# Antibody variants against a phage tail assembly protein

Target, a phage tail assembly protein from Eubacteriales: MEKEKKVMESVETDIKQEWLKIKLKTPVEYQGIQVESLDMSGMETLTGRDLNAIYDLYANMGGSGIIMQEATLLFAQLIASKVTGFPLELFYAMKAGDSVKLKNRVYRFFFLEG

Starting antibody Fv, with each chain numbered sequentially: VH: EVQLVESGGGLVKPGGSLRLSCAASGFSFGKYHMHWVRQTPEKRLEWVATILPYGQYKYFPDSVKGRFTISRDNAKNSLYLQMNSLRAEDTAVYYCARSDYILDGKFIDGMDVWGQGTTVTVSS VL: DIVMTQTPLSLSVTPGQPASISCKSSQRLVGLLGYNFLNWYLQKPGQSPQLLIYYASNRFSGVPDRFSGSGSGTDFTLKISRVEAEDVGVYYCMQTFNVRYTFGGGTKVEIK

Modelled complex:
Amino acid sequence: MEKEKKVMESVETDIKQEWLKIKLKTPVEYQGIQVESLDMSGMETLTGRDLNAIYDLYANMGGSGIIMQEATLLFAQLIASKVTGFPLELFYAMKAGDSVKLKNRVYRFFFLEG
Amino acid sequence: EVQLVESGGGLVKPGGSLRLSCAASGFSFGKYHMHWVRQTPEKRLEWVATILPYGQYKYFPDSVKGRFTISRDNAKNSLYLQMNSLRAEDTAVYYCARSDYILDGKFIDGMDVWGQGTTVTVSS
Amino acid sequence: DIVMTQTPLSLSVTPGQPASISCKSSQRLVGLLGYNFLNWYLQKPGQSPQLLIYYASNRFSGVPDRFSGSGSGTDFTLKISRVEAEDVGVYYCMQTFNVRYTFGGGTKVEIK
Repeated sequence: MEKEKKVMESVETDIKQEWLKIKLKTPVEYQGIQVESLDMSGMETLTGRDLNAIYDLYANMGGSGIIMQEATLLFAQLIASKVTGFPLELFYAMKAGDSVKLKNRVYRFFFLEG
Repeated sequence: EVQLVESGGGLVKPGGSLRLSCAASGFSFGKYHMHWVRQTPEKRLEWVATILPYGQYKYFPDSVKGRFTISRDNAKNSLYLQMNSLRAEDTAVYYCARSDYILDGKFIDGMDVWGQGTTVTVSS
Repeated sequence: DIVMTQTPLSLSVTPGQPASISCKSSQRLVGLLGYNFLNWYLQKPGQSPQLLIYYASNRFSGVPDRFSGSGSGTDFTLKISRVEAEDVGVYYCMQTFNVRYTFGGGTKVEIK
């Protein structure tokens, strides 16, 4: 009973960690950087200070006035740049389908998974 | 205070090996790009290696590729450069440096903190 | 690799006079968002390099107003409006357009 519960919780944890790793349908090569997947697990280490810095960047890029900043593609790209260490321009070079996938995973993190 | 301190330099014969260390303090080491940059006796600066925050991505110039390895231990706030098959042209002062694209709510670029350097001399 | 060419190799400047350093790249350094991926560093005697300018024209925190960067594409300039004794050292440009970073050869600035 206890051992079976631990195994099920471990499997659920593995599933959550896997959805934070985004495999790109079209790998991106930008300015000598080649990326086939994005490890977004660093979002779990973000602090309120990190978010304030991201909100400031978002506003400075003309994003102010949007009600749910966390729902935008630009916000997702800023988060991805911070937690992966890739330059923002790499995310701008991603194909649209992969970009929407990134946006949806960041949105899920902030609004659905809590 | 933000600080980087290199160590492990010394005199070594051609073909030998050295391991350099860089101890970081005063900042969240695991969130930064880390670099090794060397300065030759002619005062030229040469980029030597880069490692991204999670260690998955490592970059080297052709001059050291296959001979040098970069690694990091985020739990110990430490950066390492393993240098093998050393040559006379590897003689230099080796600096560690950090960078990020986002700092204090701003887009930034460049290596904003450097250590004091450690000297490697490759001589017969 | 992107070749960075600095001129002049050295400058001898009377205190209070301006100085100008050129950096040319073998290819354009302008990214998709319009940023020029060009840094300027100063290495004072006996010290490690310190960041002065990023994105070609942005002064790093704590850098005096007398330092200014300009240019775009392949041609970049660092200007010191009034050279002071503490500005002595070697100035380097560096491109970050490609992850295989490259530096210019350096420009030594001296007070005469």

Every structure and binding outcome here comes from a prediction, not a measurement.

## Heavy-chain CDR2 and the light-chain loops

The starting antibody cannot be placed reliably on the target, so the contacts of heavy-chain Leu52 are unknown. Would a Leu52Tyr variant be preferred for engaging the target?

Yes, it is predicted to bind far better, and it becomes the best design so far. The tyrosine rests against target loop residues Gly85 and Phe86. Its broad ring probably suits the exposed glycine backbone and the aromatic neighbor.

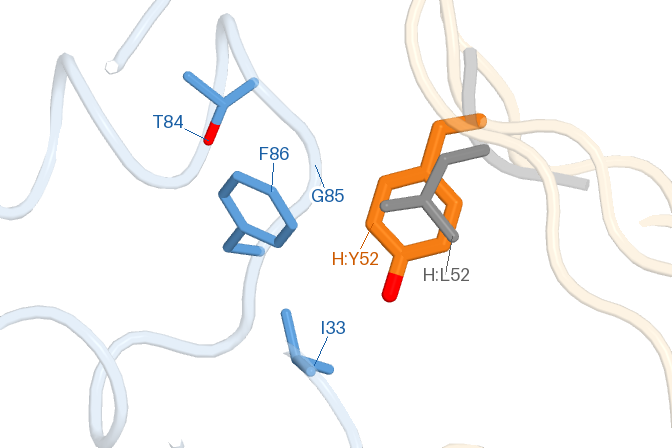
Heavy-chain Leu52Tyr beside target Ile33, Thr84, Gly85 and Phe86, with the old side chain gray, the new one orange and target residues blue. In every panel, a dashed line is a polar contact in that particular model; the text goes by what most predictions agree on, which may be fewer bonds.

Suppose heavy-chain Tyr54Val + Gln56Gly and light-chain Phe37Tyr + Val99Glu are introduced together. Heavy-chain Tyr54 hydrogen-bonds to target Thr45, and Gln56 touches target Asp39. Light-chain Phe37 meets target Glu89, while Val99 lies against target Gly32 and Ile33 and shares a backbone hydrogen bond with Gln31. What happens to binding?

Predicted binding weakens sharply, and the changes are dropped. No reliable complex emerges. A charge beside the nonpolar target Ile33 may be costly, but no single change can be blamed.

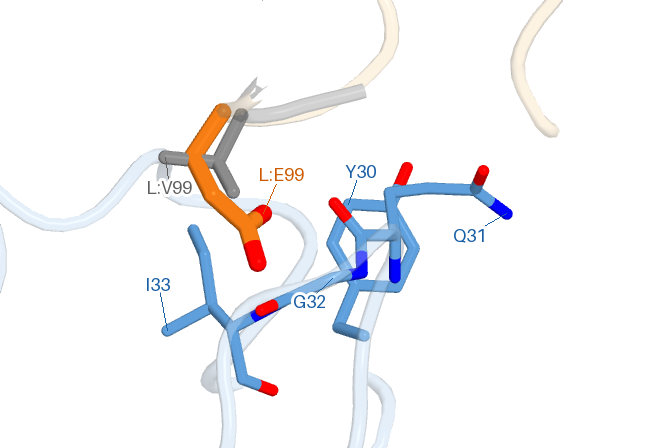
Light-chain Val99Glu, laid onto the earlier design's pose, with target Tyr30, Gln31, Gly32 and Ile33.

## Around target Gly85 and Leu88

Heavy-chain Phe107, in CDR3, sits against a hydrophobic patch of target Leu57, Met61, Leu78 and Leu88. How does Phe107Leu compare with the best design so far?

Its predicted affinity is a close match, and phenylalanine stays. Leucine reaches the same patch except for Leu78. Elsewhere, heavy-chain Ile102 loses its backbone hydrogen bond to target Lys82, and light-chain Leu33 leaves target Leu88. A smaller hydrophobic side chain seems sufficient.

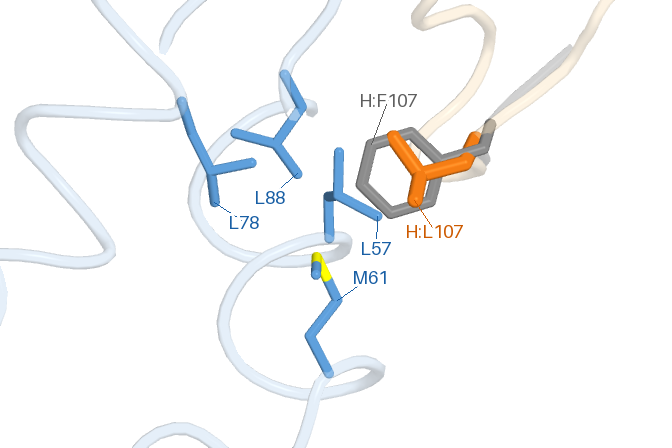
Heavy-chain Phe107Leu with target Leu57, Met61, Leu78 and Leu88.

Heavy-chain His33, in CDR1, touches target Gly85 and hydrogen-bonds to its backbone. True or false: His33Asn strengthens binding?

True, predicted binding improves, and the change is carried forward. Asparagine keeps the same contacts, while heavy-chain Pro53, Tyr54 and Tyr57 newly meet target Thr84, Asp39 and Val35, respectively. The smaller side chain may let CDR2 settle closer.

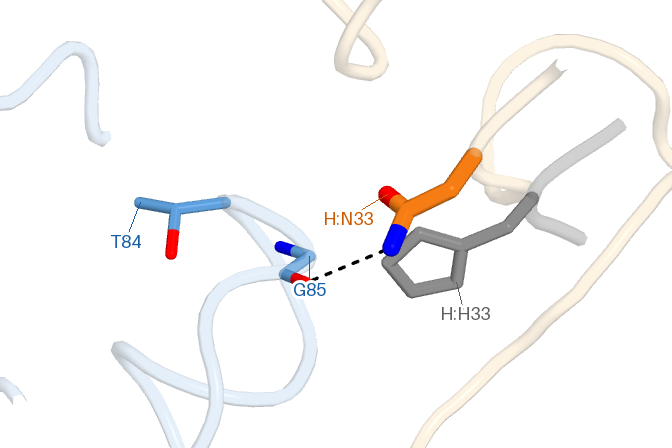
Heavy-chain His33Asn with target Thr84 and Gly85.

Heavy-chain Tyr52 covers target Gly85 and Phe86, Tyr54 meets target Asp39 and hydrogen-bonds to the Gly42 backbone, and Gln56 hydrogen-bonds to target Ser37. Light-chain Leu33 touches target Leu88 and Tyr92. Is heavy-chain Tyr52Leu + Tyr54Arg + Gln56Tyr with light-chain Leu33Asn expected to enhance or reduce affinity?

It is expected to reduce affinity greatly and is set aside. Leucine still touches target Gly85 and Phe86, and the arginine, tyrosine and asparagine hydrogen-bond to target Ser41, Lys21 and Glu89, respectively. However, heavy-chain Tyr57 leaves target Val35 and shifts its hydrogen bond from the backbone of Glu36 to that of Asp39, while heavy-chain Tyr59 loses its bond to target Gln34. Removing the ring at heavy-chain 52 probably contributes, given the first design, though its share is not isolated here.

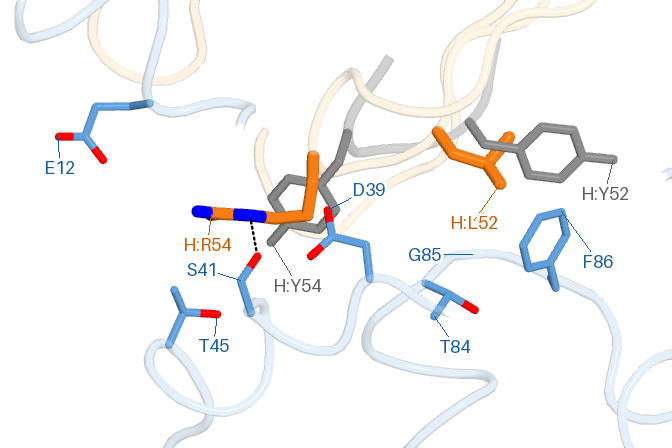
Heavy-chain Tyr52Leu + Tyr54Arg with target Glu12, Asp39, Ser41, Thr45, Thr84, Gly85 and Phe86.

With heavy-chain Asn33 in place, heavy-chain Phe107 still contacts target Leu57, Met61, Leu78 and Leu88. Would Phe107Leu disrupt binding now?

No, modelled binding looks undisturbed, though the change is not kept. Leucine again misses Leu78, and light-chain Asn98 loses its hydrogen bond to target Gln31. New contacts may compensate: heavy-chain Ile102 reaches target Ile54, and the backbones of light-chain Leu32 and Leu33 hydrogen-bond to target Glu89.

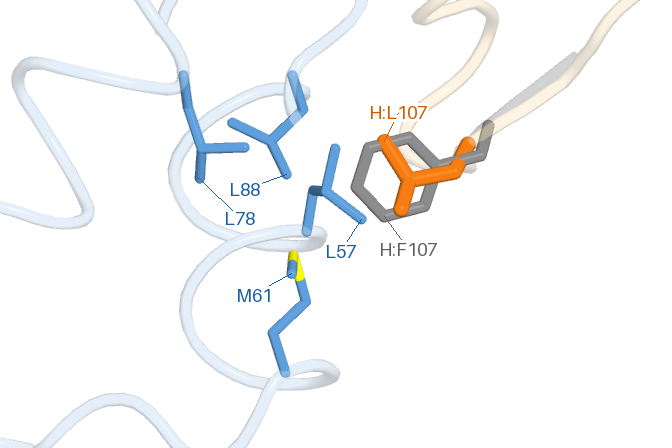
Heavy-chain Phe107Leu among target Leu57, Met61, Leu78 and Leu88.

## The target's strands and adjoining helix

Heavy-chain Tyr59 leans on target Ile33 and hydrogen-bonds to the backbone of target Gln34. Would Tyr59Phe be preferred over the best design so far?

No, it is predicted to bind worse, so tyrosine stays. Phenylalanine keeps the Ile33 contact but lacks the hydroxyl for the bond. Heavy-chain Tyr54 and Ile102 and light-chain Phe97 also lose packing against target Asp39, Lys82 and Gln31, respectively, although light-chain backbone bonds to target Glu89 appear. The cost may lie in these wider shifts as much as in the missing bond.

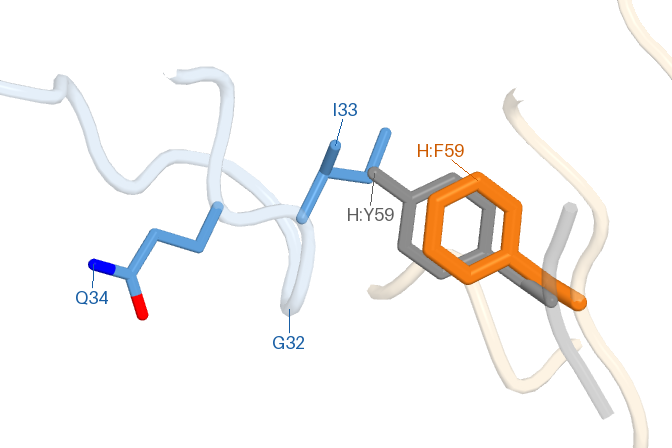
Heavy-chain Tyr59Phe with target Gly32, Ile33 and Gln34.

Heavy-chain Gln56 hydrogen-bonds to Ser37 in a target strand. Suppose Gln56Ser is introduced: what happens to binding?

Little change is predicted, and glutamine is retained. Serine makes no lasting target contact, and heavy-chain Tyr54 slips off target Asp39. The Ser37 bond probably adds little, perhaps because water can replace it.

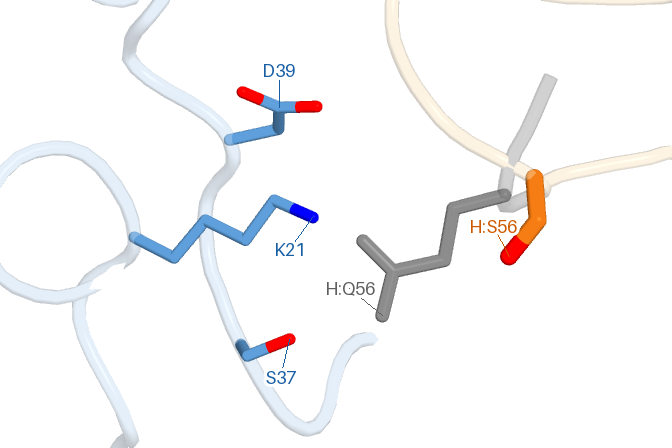
Heavy-chain Gln56Ser with target Lys21, Ser37 and Asp39.

Heavy-chain Tyr54 lies against target Asp39 and Gly42, hydrogen-bonding to the latter's backbone. How does Tyr54Ser compare in affinity with the best design so far?

It matches closely in the prediction and is not adopted. Serine keeps only the Asp39 contact, while heavy-chain Tyr101 reaches target Gly85 and the backbones of light-chain Leu32 and Leu33 bond to target Glu89. The ring appears dispensable.

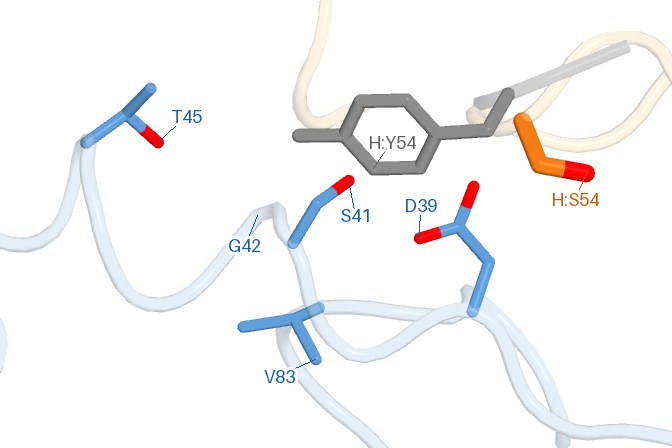
Heavy-chain Tyr54Ser with target Asp39, Ser41, Gly42, Thr45 and Val83.

True or false: heavy-chain Tyr54Leu, replacing that same ring against target Asp39 and Gly42, strengthens binding?

False; computed binding is essentially unchanged, and tyrosine remains. Leucine also touches only Asp39. Since both a small polar and a hydrophobic replacement are tolerated, the Gly42 contact seems to matter little.

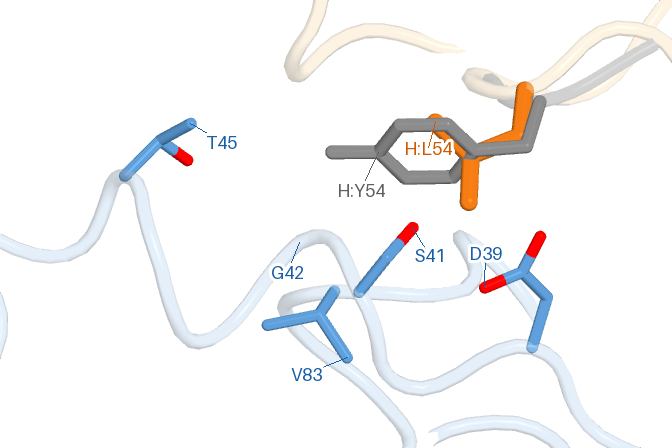
Heavy-chain Tyr54Leu with target Asp39, Ser41, Gly42, Thr45 and Val83.

In the heavy chain, Asn33 bonds to target Gly85, Tyr52 covers target Gly85 and Phe86, Tyr54 meets target Asp39 and Gly42, and Lys106 grazes target Leu57. Is Asn33Ser + Tyr52Pro + Tyr54Phe + Lys106Thr expected to enhance or reduce affinity?

A large reduction is expected, and the set is discarded. The antibody has no dependable placement from which to read contacts. Proline removes a ring and constrains the backbone, and serine may be too short to reach Gly85, but these effects cannot be separated.

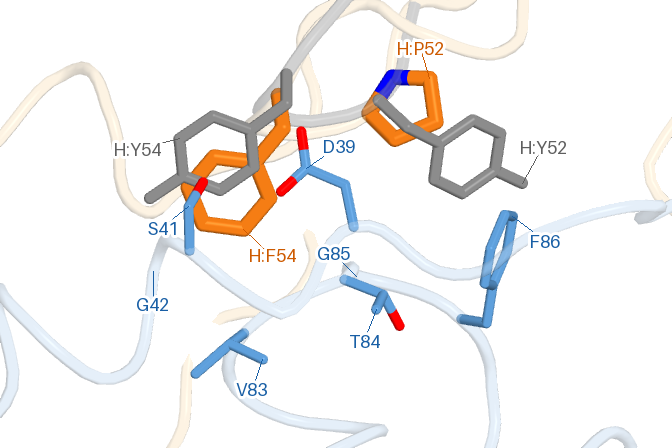
Heavy-chain Tyr52Pro + Tyr54Phe, laid onto the earlier design's pose, with target Asp39, Ser41, Gly42, Val83, Thr84, Gly85 and Phe86.

## Charged contacts and the strand edge

Heavy-chain Asp100, in CDR3, forms a salt bridge with Lys82 on a target helix. Would Asp100Thr disrupt binding?

No, predicted binding is about the same, and aspartate stays. Threonine finds no steady partner on the target. The salt bridge may only just repay the cost of stripping water from its charges.

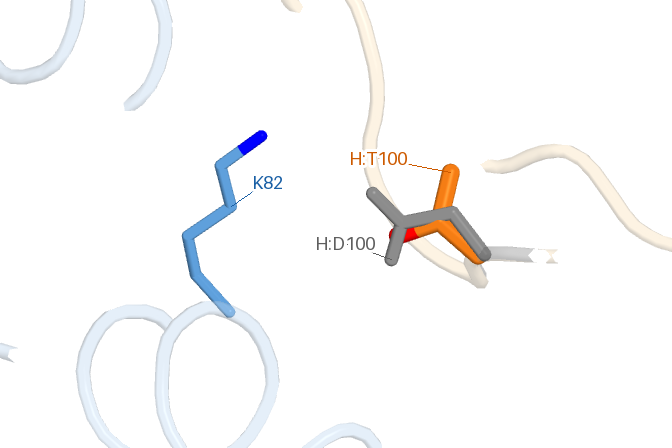
Heavy-chain Asp100Thr with target Lys82.

Heavy-chain Lys31 hydrogen-bonds to the backbone of target Thr45 and pairs with target Asp50. In the light chain, Leu32 touches target Glu89, Leu33 meets target Leu88 and Tyr92, and Phe97 rests on target Gln31. Would heavy-chain Lys31Arg with light-chain Leu32Gln + Leu33Arg + Phe97Leu be preferred over the best design so far?

Yes, it is predicted to bind better, and all four changes are carried forward. Heavy-chain Arg31 keeps lysine's contacts and adds a hydrogen bond to the Thr45 side chain. Light-chain Arg33 retains the Leu88 and Tyr92 contacts while forming a salt bridge with target Glu89. Light-chain Gln32 now touches target Tyr92, and Leu97 still meets target Gln31. Arginine plausibly suits acidic sites by combining reach, charge and hydrogen-bond donors, but the gain belongs to the whole set.

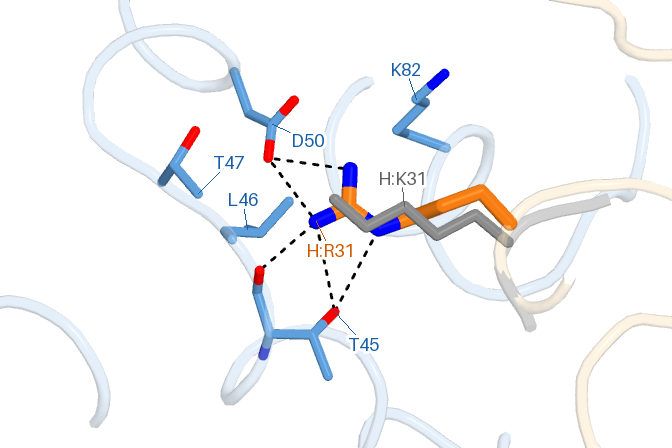
Heavy-chain Lys31Arg with target Thr45, Leu46, Thr47, Asp50 and Lys82.

Heavy-chain Tyr59 still touches target Ile33 and bonds to the backbone of target Gln34. What happens to binding if Tyr59Leu is introduced?

The prediction hardly moves, and the change is not kept. Leucine holds Ile33 without the hydrogen bond, and light-chain Asn98 loses its bond to target Gln31. Meanwhile heavy-chain Tyr52 and Tyr57 reach target Ile33, and heavy-chain Gln56 meets target Asp39. This added packing may explain the contrast with Tyr59Phe, although the two changes are made in different backgrounds.

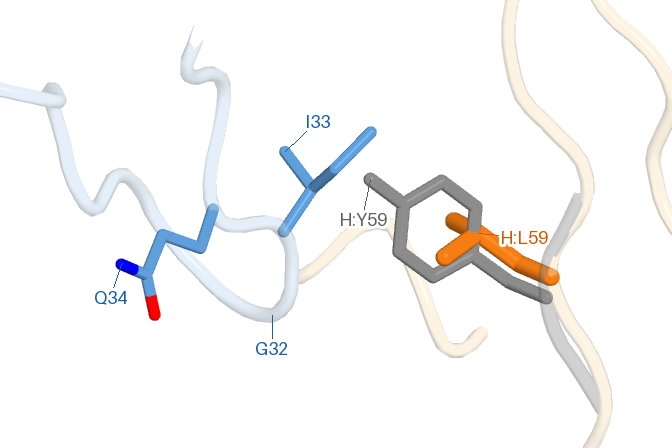
Heavy-chain Tyr59Leu with target Gly32, Ile33 and Gln34.

## The whole interface

The best design overall carries heavy-chain Lys31Arg + His33Asn + Leu52Tyr and light-chain Leu32Gln + Leu33Arg + Phe97Leu. It is predicted to bind far better than the start, with a confidently modelled interface.

Its sequence: VH: EVQLVESGGGLVKPGGSLRLSCAASGFSFGRYNMHWVRQTPEKRLEWVATIYPYGQYKYFPDSVKGRFTISRDNAKNSLYLQMNSLRAEDTAVYYCARSDYILDGKFIDGMDVWGQGTTVTVSS VL: DIVMTQTPLSLSVTPGQPASISCKSSQRLVGQRGYNFLNWYLQKPGQSPQLLIYYASNRFSGVPDRFSGSGSGTDFTLKISRVEAEDVGVYYCMQTLNVRYTFGGGTKVEIK

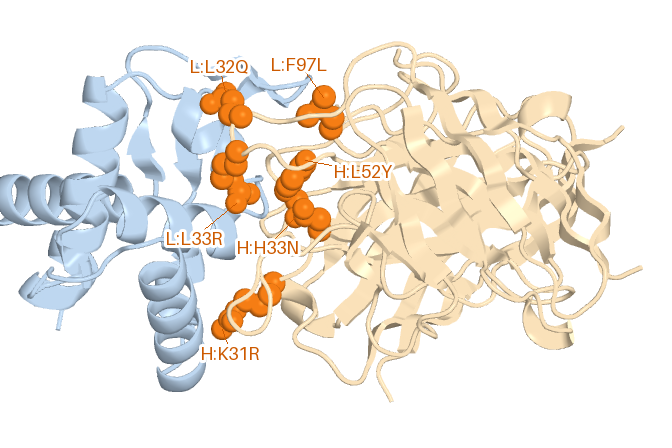
The final complex, with the target pale blue, the antibody pale orange and side chains that differ from the start as orange spheres.

The predictions most clearly favor tyrosine at heavy-chain 52, over target Gly85 and Phe86, and asparagine at heavy-chain 33, bonding to the Gly85 backbone. They also favor the combination that places arginines at heavy-chain 31 and light-chain 33, opposite target Asp50 and Glu89.

Heavy-chain Tyr57 and Tyr59 line the target's strand, light-chain Val99 holds the neighboring loop, and either phenylalanine or leucine at heavy-chain 107 serves the hydrophobic patch. Heavy-chain 54, 56 and 100 tolerate the single changes tried, despite losing polar contacts. The predictions argue against phenylalanine at heavy-chain 59 and against giving up the ring at heavy-chain 52. Less certainly, since it appears only in combination, they also disfavor a negative charge at light-chain 99.